Side-chain requirements for a nanobody against a DUF559 domain

A surface rich in charged side chains poses a chemical problem for a binder, because each polar group it covers gives up water and needs a partner in return. The site studied here, on a DUF559 domain-containing protein from Myxococcota, mixed acidic and basic residues with nonpolar patches and an accessible strand backbone. The binder was a 125-residue nanobody. All structures and outcomes described here were predicted by computation, and none was measured.

Target sequence: MARIRRSHLSAIATQLRHAPTFGEAALWEELRSAKLGVTFRRQVPLRGFIVDFYASRARLVVEVDGGYHVERATADARRDRALERAGFRVLRLSEELVVTRREEAVAQVRVALVE

Starting nanobody sequence: QVQLVESGGGSVQAGGSLRLSCAASGTIYSIRNMGWFRQAPGKEREGVAALTSSGTSTYYADSVKGRFTVSLDNAKNTVYLQMNSLKPEDTALYYCAATNHISTKLYKPKLYFYWGQGTQVTVSA

Folding the sequences together gives this model.
């Protein structure tokens, strides 16, 4: 994935916050307003990537995956590794989990926040 | 949902070898770590061996280092545990586990959100 300049990345992030996927919107209702005890932000530029959700106090990135795609699989792996090397923890939730088993998705986030 | 199915357990004499397999299926795209845990009667479940899906980090319990090897076949979505030089103390129900949480604490069961049914390993003296 080509590196995107900071100013362009900020504009892309703003645009994405206005057009969330169904899974992202569903999870945000559980994360917003510090409902889990920490503040999450949406579509956050970090280390040249835009992440779905980020809690700075926990250094935790939460991503909602919409499904398998070959190009995305390689990019996702490289992104996860880069974030891990930078000291971020990453939790990936399938959209299916968030939409059909939301309480379980939230429970996984709670575990990830303290670990 | 993620389904994990273990196989390869059984009985063996001390000094013998076994290879456990765990096939993963379902919504496995989000899985980032897989590993093996074991539980002997009357004991707590403990981490045995684990690895990240990228293969860059591995964990082995001190009691199995040098004897057990964990590996991953991404094409088959299958994690393996090669167990050599088996001892009676290795007797336990062995579980495959997987998680979508990237962490350096590969040994902690509570970080693993998906579990197999377990396969028995029995090592006789």
């Amino acid at each position: 994935m080509a590196r995107i300049r900071r100013s362009h990345l900020s504009a892309i992030a703003t645009q994405l916050r206005h057009a969330p996927t169904f899974g992202e919107a569903a999870l945000w209702e559980e994360l917003r307003s510090a409902k889990l005890g920490v503040t999450f932000r949406r579509q956050v530029p970090l280390r040249g990537f835009i992440v779905d959700f980020y809690a700075s106090r926990a250094r935790l990135v939460v991503e909602v995956d919409g499904g398998y795609h070959v190009e995305r699989a390689t990019a996702d792996a490289r992104r996860d590794r880069a974030l891990e090397r930078a000291g971020f923890r990453v939790l990936r939730l399938s959209e299916e989990l968030v939409v059909t088993r939301r309480e379980e998705a939230v429970a996984q986030v709670r575990v990830a926040l303290v670990e | 949902q993620v389904q994990l199915v273990e196989s390869g357990g059984g009985s063996v004499q001390a000094g013998g070898s076994l290879r456990l397999s765990c096939a993963a299926s379902g919504t496995i795209y989000s899985i980032r770590n897989m590993g093996w845990f074991r539980q002997a009667p009357g004991k707590e479940r403990e981490g045995v061996a684990a690895l990240t899906s990228s293969g860059t980090s591995t964990y082995y319990a001190d009691s199995v280092k040098g004897r057990f090897t964990v590996s991953l076949d991404n094409a088959k979505n299958t994690v393996y545990l090669q167990m050599n030089s088996l001892k009676p103390e290795d007797t336990a129900l062995y579980y495959c586990a997987a998680t979508n949480h990237i962490s350096t604490k590969l040994y902690k069961p509570k970080l693993y959100f998906y579990w197999g049914q377990g396969t028995q390993v029995t090592v006789s003296a």

Residues were numbered sequentially along each chain, without an antibody numbering scheme. In the starting model, CDR3 residues N100 and I102 formed backbone hydrogen bonds with the target strand at R92 and V90, while F113 and Y114 met the target helix bearing Q108. CDR1 lay against target D65, D80 and R92. All substitutions were in the nanobody, and each mutant was made from and compared with the working design, the best found up to that point.

The CDR3 substitution I102L was predicted to boost binding. Isoleucine had packed against target D80, E84 and V90. Leucine kept the packing on the acidic pair and the backbone hydrogen bond to V90, although its packing on V90 was not evident in this model. Moving the branch point away from the backbone may have improved the fit, but the contacts alone did not explain the gain. This mutant became the working design.

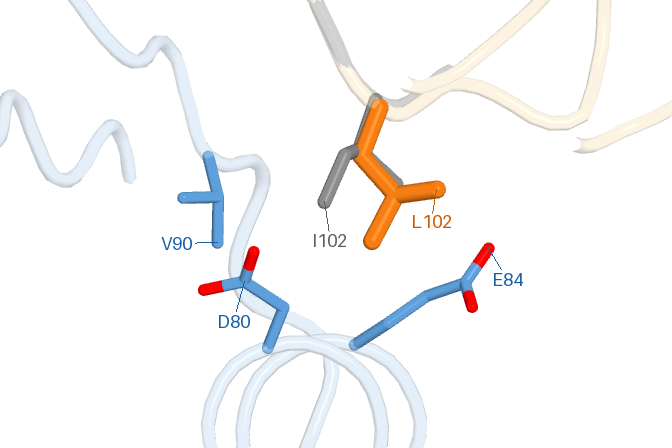
I102L beside target D80, E84 and V90, with the old side chain in gray, the new one in orange and target residues in blue. Dashes in these pictures mark polar contacts in a single prediction; only those that persist from model to model count as bonds in the text.

The next mutant combined S54T in CDR2 with H101L and S103F in CDR3, and was strongly favored by the calculation. Neither serine had made a steady contact, whereas T54 packed on target R81 and F103 on target R89. L101 offered a wholly nonpolar side chain to target L91 and A112, where histidine had lain, and nanobody K110 gained packing on target E115. Better burial of nonpolar surface, including the arginine stems, was a plausible cause, though no single substitution could be credited. All three were carried forward.

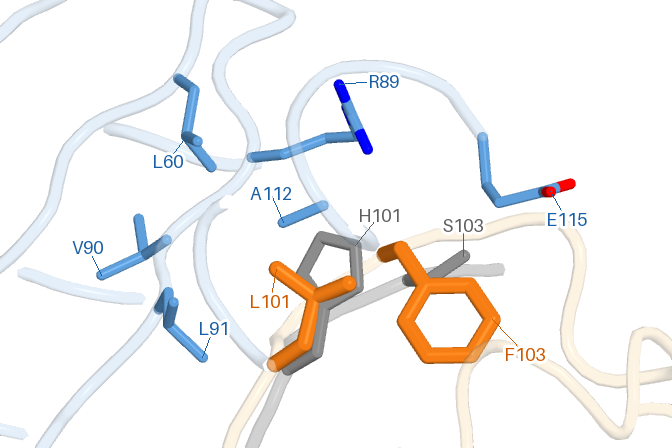
H101L and S103F among target L60, R89, V90, L91, A112 and E115.

F113N, in CDR3, was computed to be highly unfavorable. Phenylalanine had rested on target Q108 and V111, and with asparagine in its place the nanobody could not be positioned reliably. A small polar amide was probably a poor replacement for the ring covering this face of the helix.

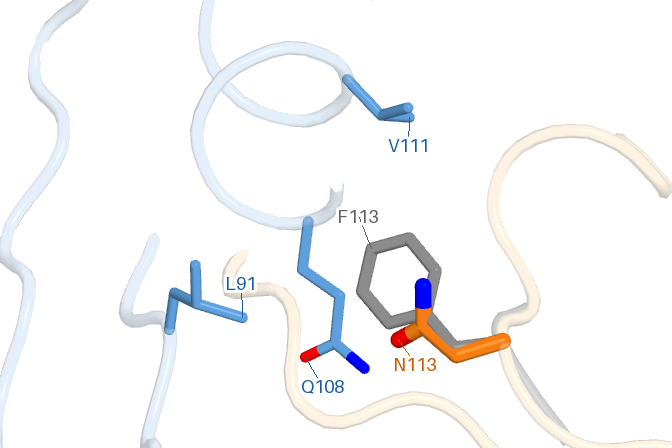
F113N, overlaid on the earlier design's pose, near target L91, Q108 and V111.

In CDR1, R32K was predicted to diminish binding. Like arginine, lysine formed a salt bridge with target D80 and packed on target R92 despite their like charges. Nearby, however, nanobody S30 lost its hydrogen bond to target D65 and its packing on R92. The broad guanidinium group may have supported the loop in a way that charge alone could not. R32 was retained.

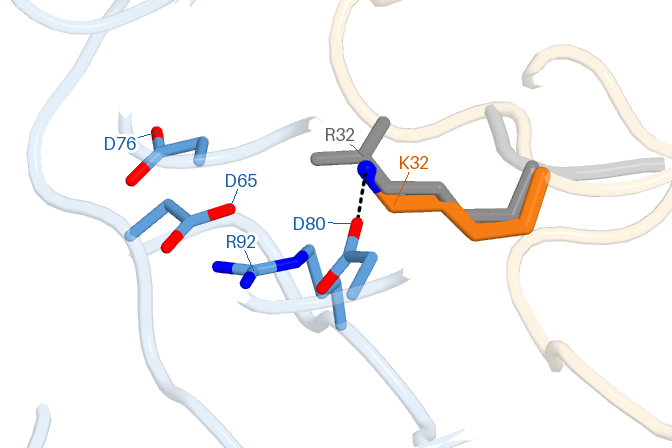
R32K with target D65, D76, D80 and R92.

A mutant carrying Y29K and R32D in CDR1 and L101Y in CDR3 was strongly disfavored by the calculation, and yielded no dependable model of the complex. Y29 had packed on target D65 and Y68, and L101 on target L91 and A112. R32D put an acid where a salt bridge to target D80 had been, making repulsion likely, but the loss of one ring and the addition of another could also have contributed.

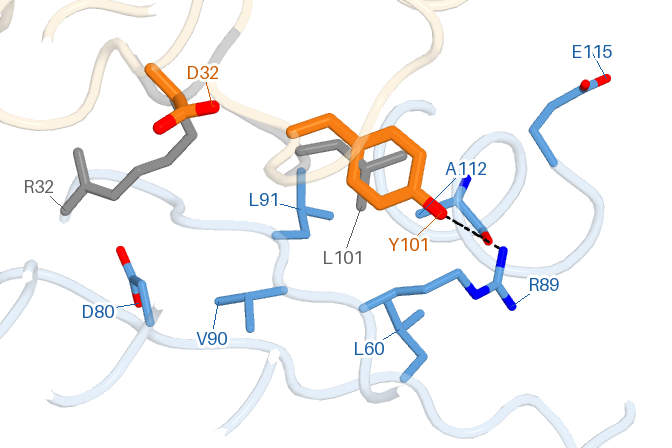
L101Y and R32D with target L60, D80, R89, V90, L91, A112 and E115.

Together, T52R in CDR2 and T104N and Y114S in CDR3 were predicted to diminish binding sharply. Both threonines had only grazed target E84; R52 formed a salt bridge with it, while N104 made no lasting contact. S114 lost the tyrosine's hydrogen bond to target Q108. Elsewhere, nanobody S30 and T56 lost their packing on target R92 and R81, respectively. The new ion pair did not rescue the combination, which was discarded.

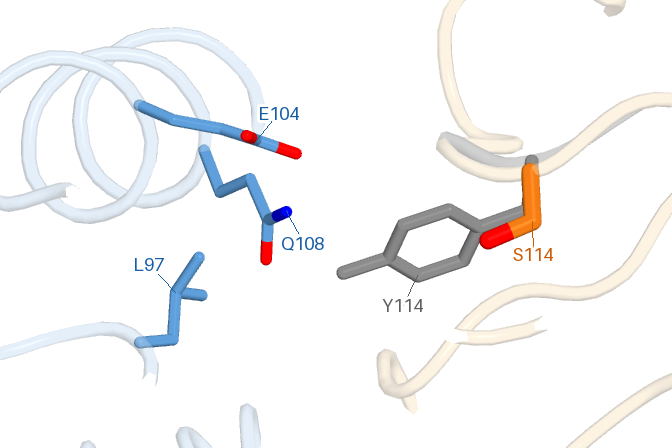
Y114S near target L97, E104 and Q108.

The combination of S30A in CDR1 with N100D and Y114N in CDR3 was computed to be very unfavorable, and its placement on the target was uncertain. Each replaced residue had supplied hydrogen bonding: S30 to target D65, N100 to the target R92 backbone and Q108, and Y114 to Q108. Alanine lacks a hydroxyl, aspartate lacks the amide donor, and asparagine has less reach than tyrosine, so any of them could have weakened this network.

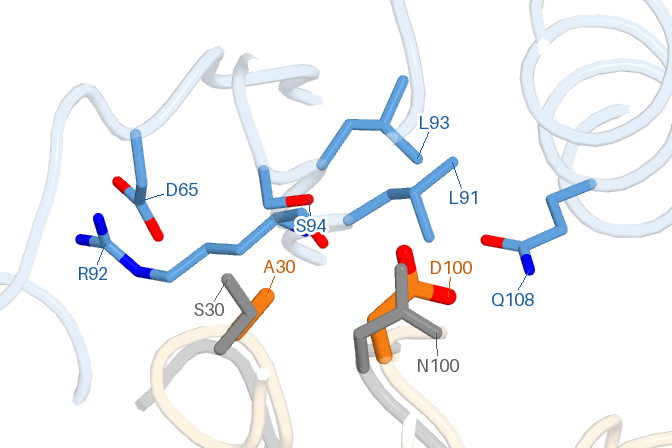
N100D and S30A, overlaid on the earlier design's pose, with target D65, L91, R92, S94 and Q108.

L102G was disfavored by the calculation. Glycine preserved the backbone hydrogen bond to target V90 but had no side chain to pack on D80 and E84. Contacts also lapsed from nanobody S30, T56 and N100 to target D65, R81 and R92, respectively. This suggested that leucine helped seat the wider interface, perhaps also by limiting loop flexibility.

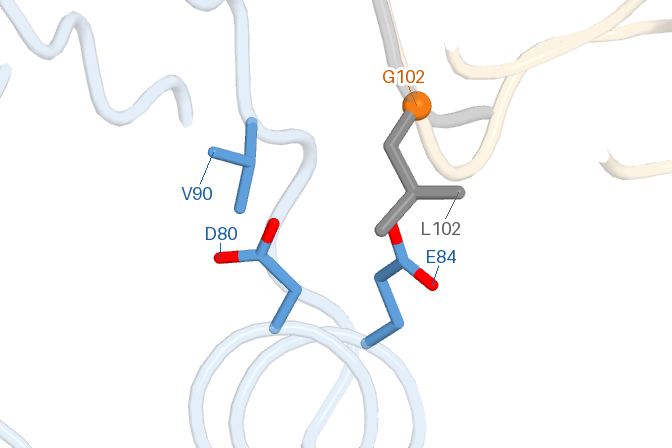
L102G beside target D80, E84 and V90.

Introducing T27S in CDR1 with N100W and F113H in CDR3 was predicted to diminish binding greatly, and no convincing arrangement of the complex emerged. T27 had only brushed target S94 and E96. The likelier causes were a bulky indole replacing the amide at target R92 and Q108, and a more polar ring over target V111, although their effects were not separated.

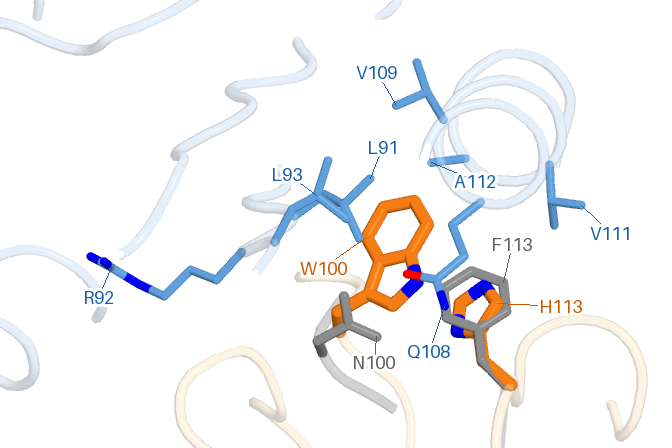
N100W and F113H, overlaid on the earlier design's pose, near target L91, R92, Q108, V111 and A112.

The reversion L102I was computed to be unfavorable. Isoleucine again packed on target D80, E84 and V90, and nanobody T27 gained packing on target E96, but nanobody T56 and F103 lost theirs on target R81 and R89. The preference for leucine thus held in a second background, possibly because its shape let other residues settle against the target. L102 stayed.

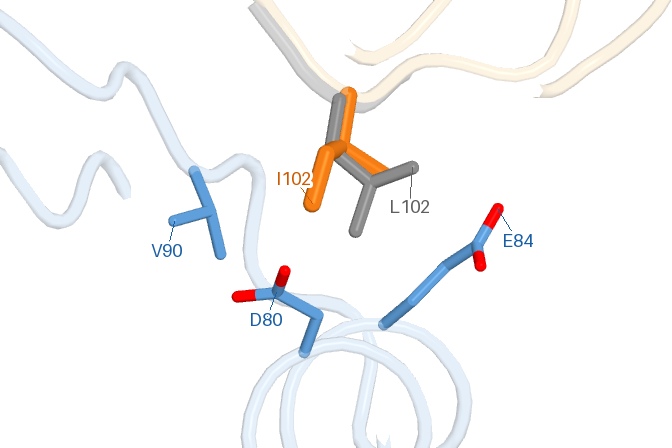
L102I beside target D80, E84 and V90.

A mutant with F103R, T104Y and F113V, all in CDR3, was heavily disfavored by the calculation and could not be placed with confidence. It removed the rings lying on target R89 and on Q108 and V111, and added bulk where threonine had scarcely reached target E84. Repulsion from R89 may have contributed, and the result was consistent with the earlier cost of replacing F113 alone.

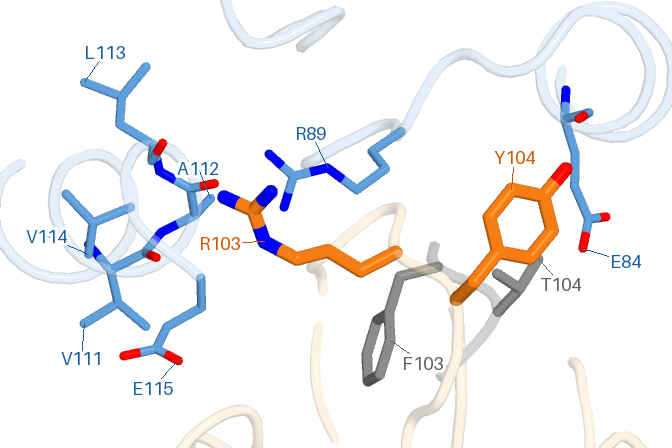
T104Y and F103R, overlaid on the earlier design's pose, near target E84, R89, V111, A112 and E115.

In CDR2, T56V was predicted to boost binding. Threonine had packed on target R81 and hydrogen-bonded to E84. Valine, similar in shape but lacking the hydroxyl, packed on R81, E84 and R85, while nanobody T52 gained packing and a hydrogen bond with E84. The position apparently suited a nonpolar group against the stems of these charged residues, with a neighbor satisfying the carboxylate. This mutant became the working design.

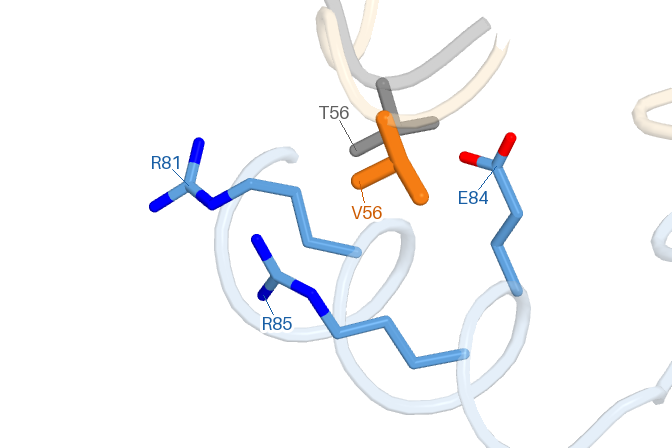
T56V against target R81, E84 and R85.

S30T in CDR1, with K105R and K108R in CDR3, was computed to be about neutral. T30 exchanged the serine's hydrogen bond to target D65 for packing on target R92 and S94, and nanobody Y29 lost its contacts with target D65 and D76. R108 turned a marginal contact with target E115 into a salt bridge, while position 105 remained disengaged. Gains and losses may have canceled, and the working design was kept.

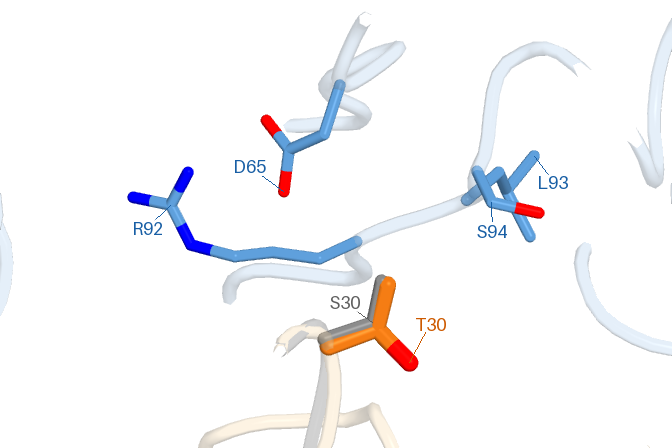
S30T near target D65, R92, L93 and S94.

N100Q, in CDR3, was disfavored by the calculation. Glutamine kept the backbone pairing with target R92, the packing on it and the hydrogen bond to target Q108, and added packing on target L91. It lost, however, the further hydrogen bond that asparagine made to the R92 backbone. The extra methylene probably carried the amide out of position, and N100 was retained.

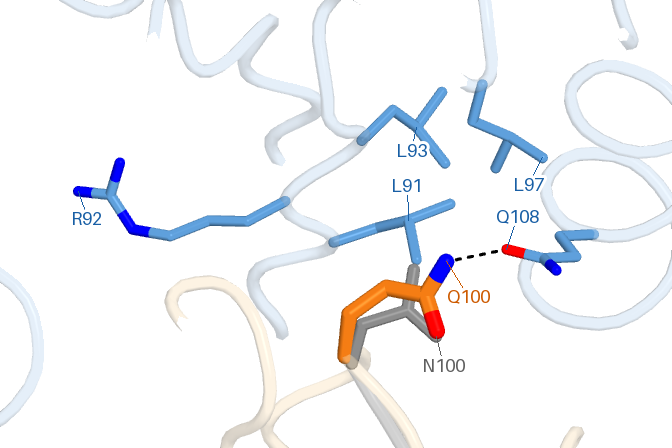
N100Q among target L91, R92, L93, L97 and Q108.

The CDR2 substitution S57T left predicted binding essentially unchanged. Either hydroxyl hydrogen-bonded to target E84, and the added methyl group found no new partner. Serine was kept.

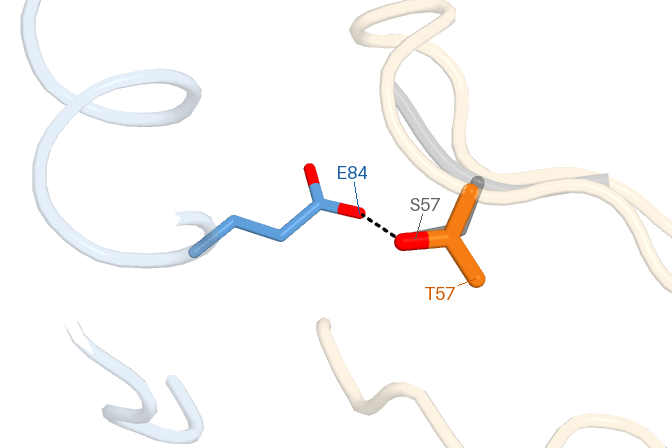
S57T beside target E84.

On its own, K105R was neither favored nor disfavored by the calculation. Neither lysine nor arginine at this CDR3 position held a steady contact with the target, and the substitution was not adopted.

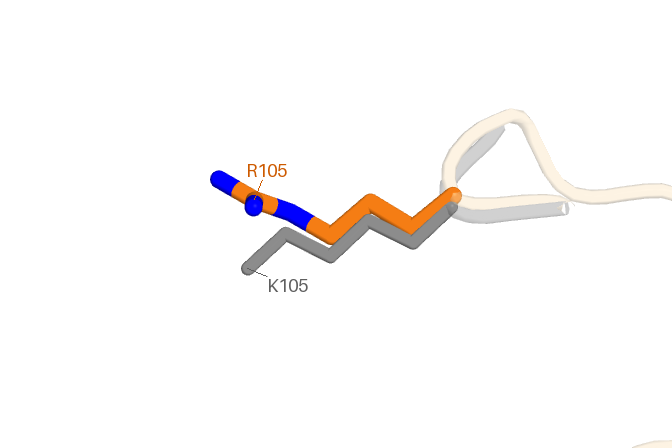
K105R, with no target residue close enough to be drawn.

The CDR3 combination N100L, L101V and Y114W was computed to be strongly unfavorable, leaving the binding geometry unresolved. It removed the amide that bonded to target R92 and Q108, shortened the side chain on target L91 and A112, and replaced the tyrosine that bonded to Q108. Added nonpolar surface seemed a poor exchange for these polar contacts, though no one substitution could be blamed.

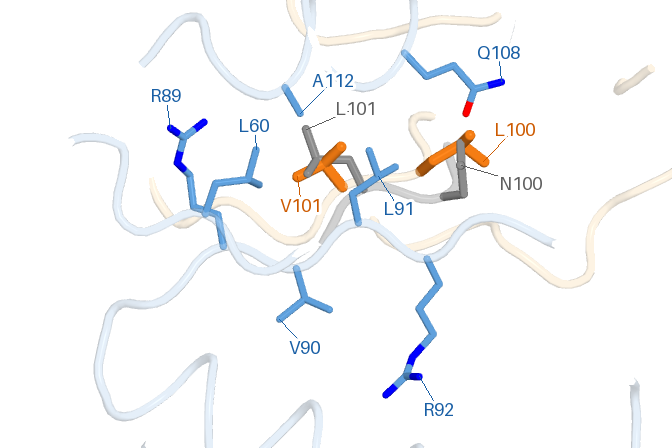
N100L and L101V near target L60, R89, V90, L91, R92, Q108 and A112.

The best design overall carried S54T, T56V, H101L, I102L and S103F. It was strongly favored over the starting nanobody by the calculation, and its interface was modelled with confidence.

Final nanobody sequence: QVQLVESGGGSVQAGGSLRLSCAASGTIYSIRNMGWFRQAPGKEREGVAALTSTGVSTYYADSVKGRFTVSLDNAKNTVYLQMNSLKPEDTALYYCAATNLLFTKLYKPKLYFYWGQGTQVTVSA

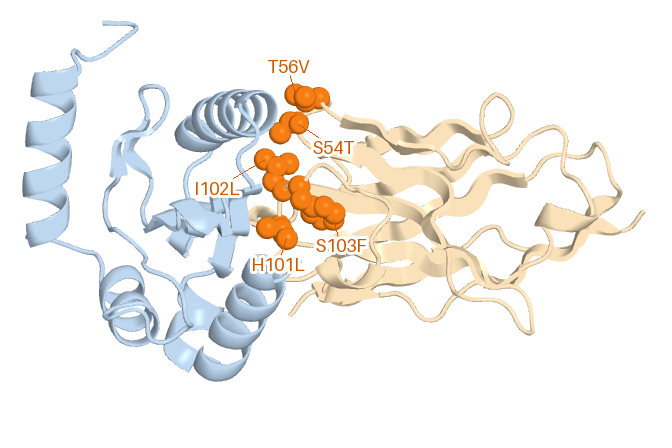
The final complex, with the target in pale blue, the nanobody in pale orange and side chains differing from the start as orange spheres.

Overall, the predictions favored a binder that paired its CDR3 backbone with target V90 and R92 and surrounded that pairing with well-fitted side chains. Single substitutions supported the short amide of N100 at the target R92 backbone, leucine at 102 against target D80 and E84, phenylalanine at 113 over target Q108 and V111, arginine at 32 opposite target D80, and valine at 56 against target R81, E84 and R85. Support for T54, L101, F103 and the hydrogen-bonding Y114 came only from combined substitutions. Position 57 accepted either small hydroxyl side chain, and position 105 either basic one.

The predictions argued against lengthening the amide at 100, removing or β-branching the side chain at 102, placing a small polar residue at 113, and treating lysine as equivalent to arginine at 32. Mutants that gained salt bridges to target E84 or E115 showed no net benefit. Despite the site's many charges, the computed improvements came with nonpolar packing around a preserved set of polar contacts.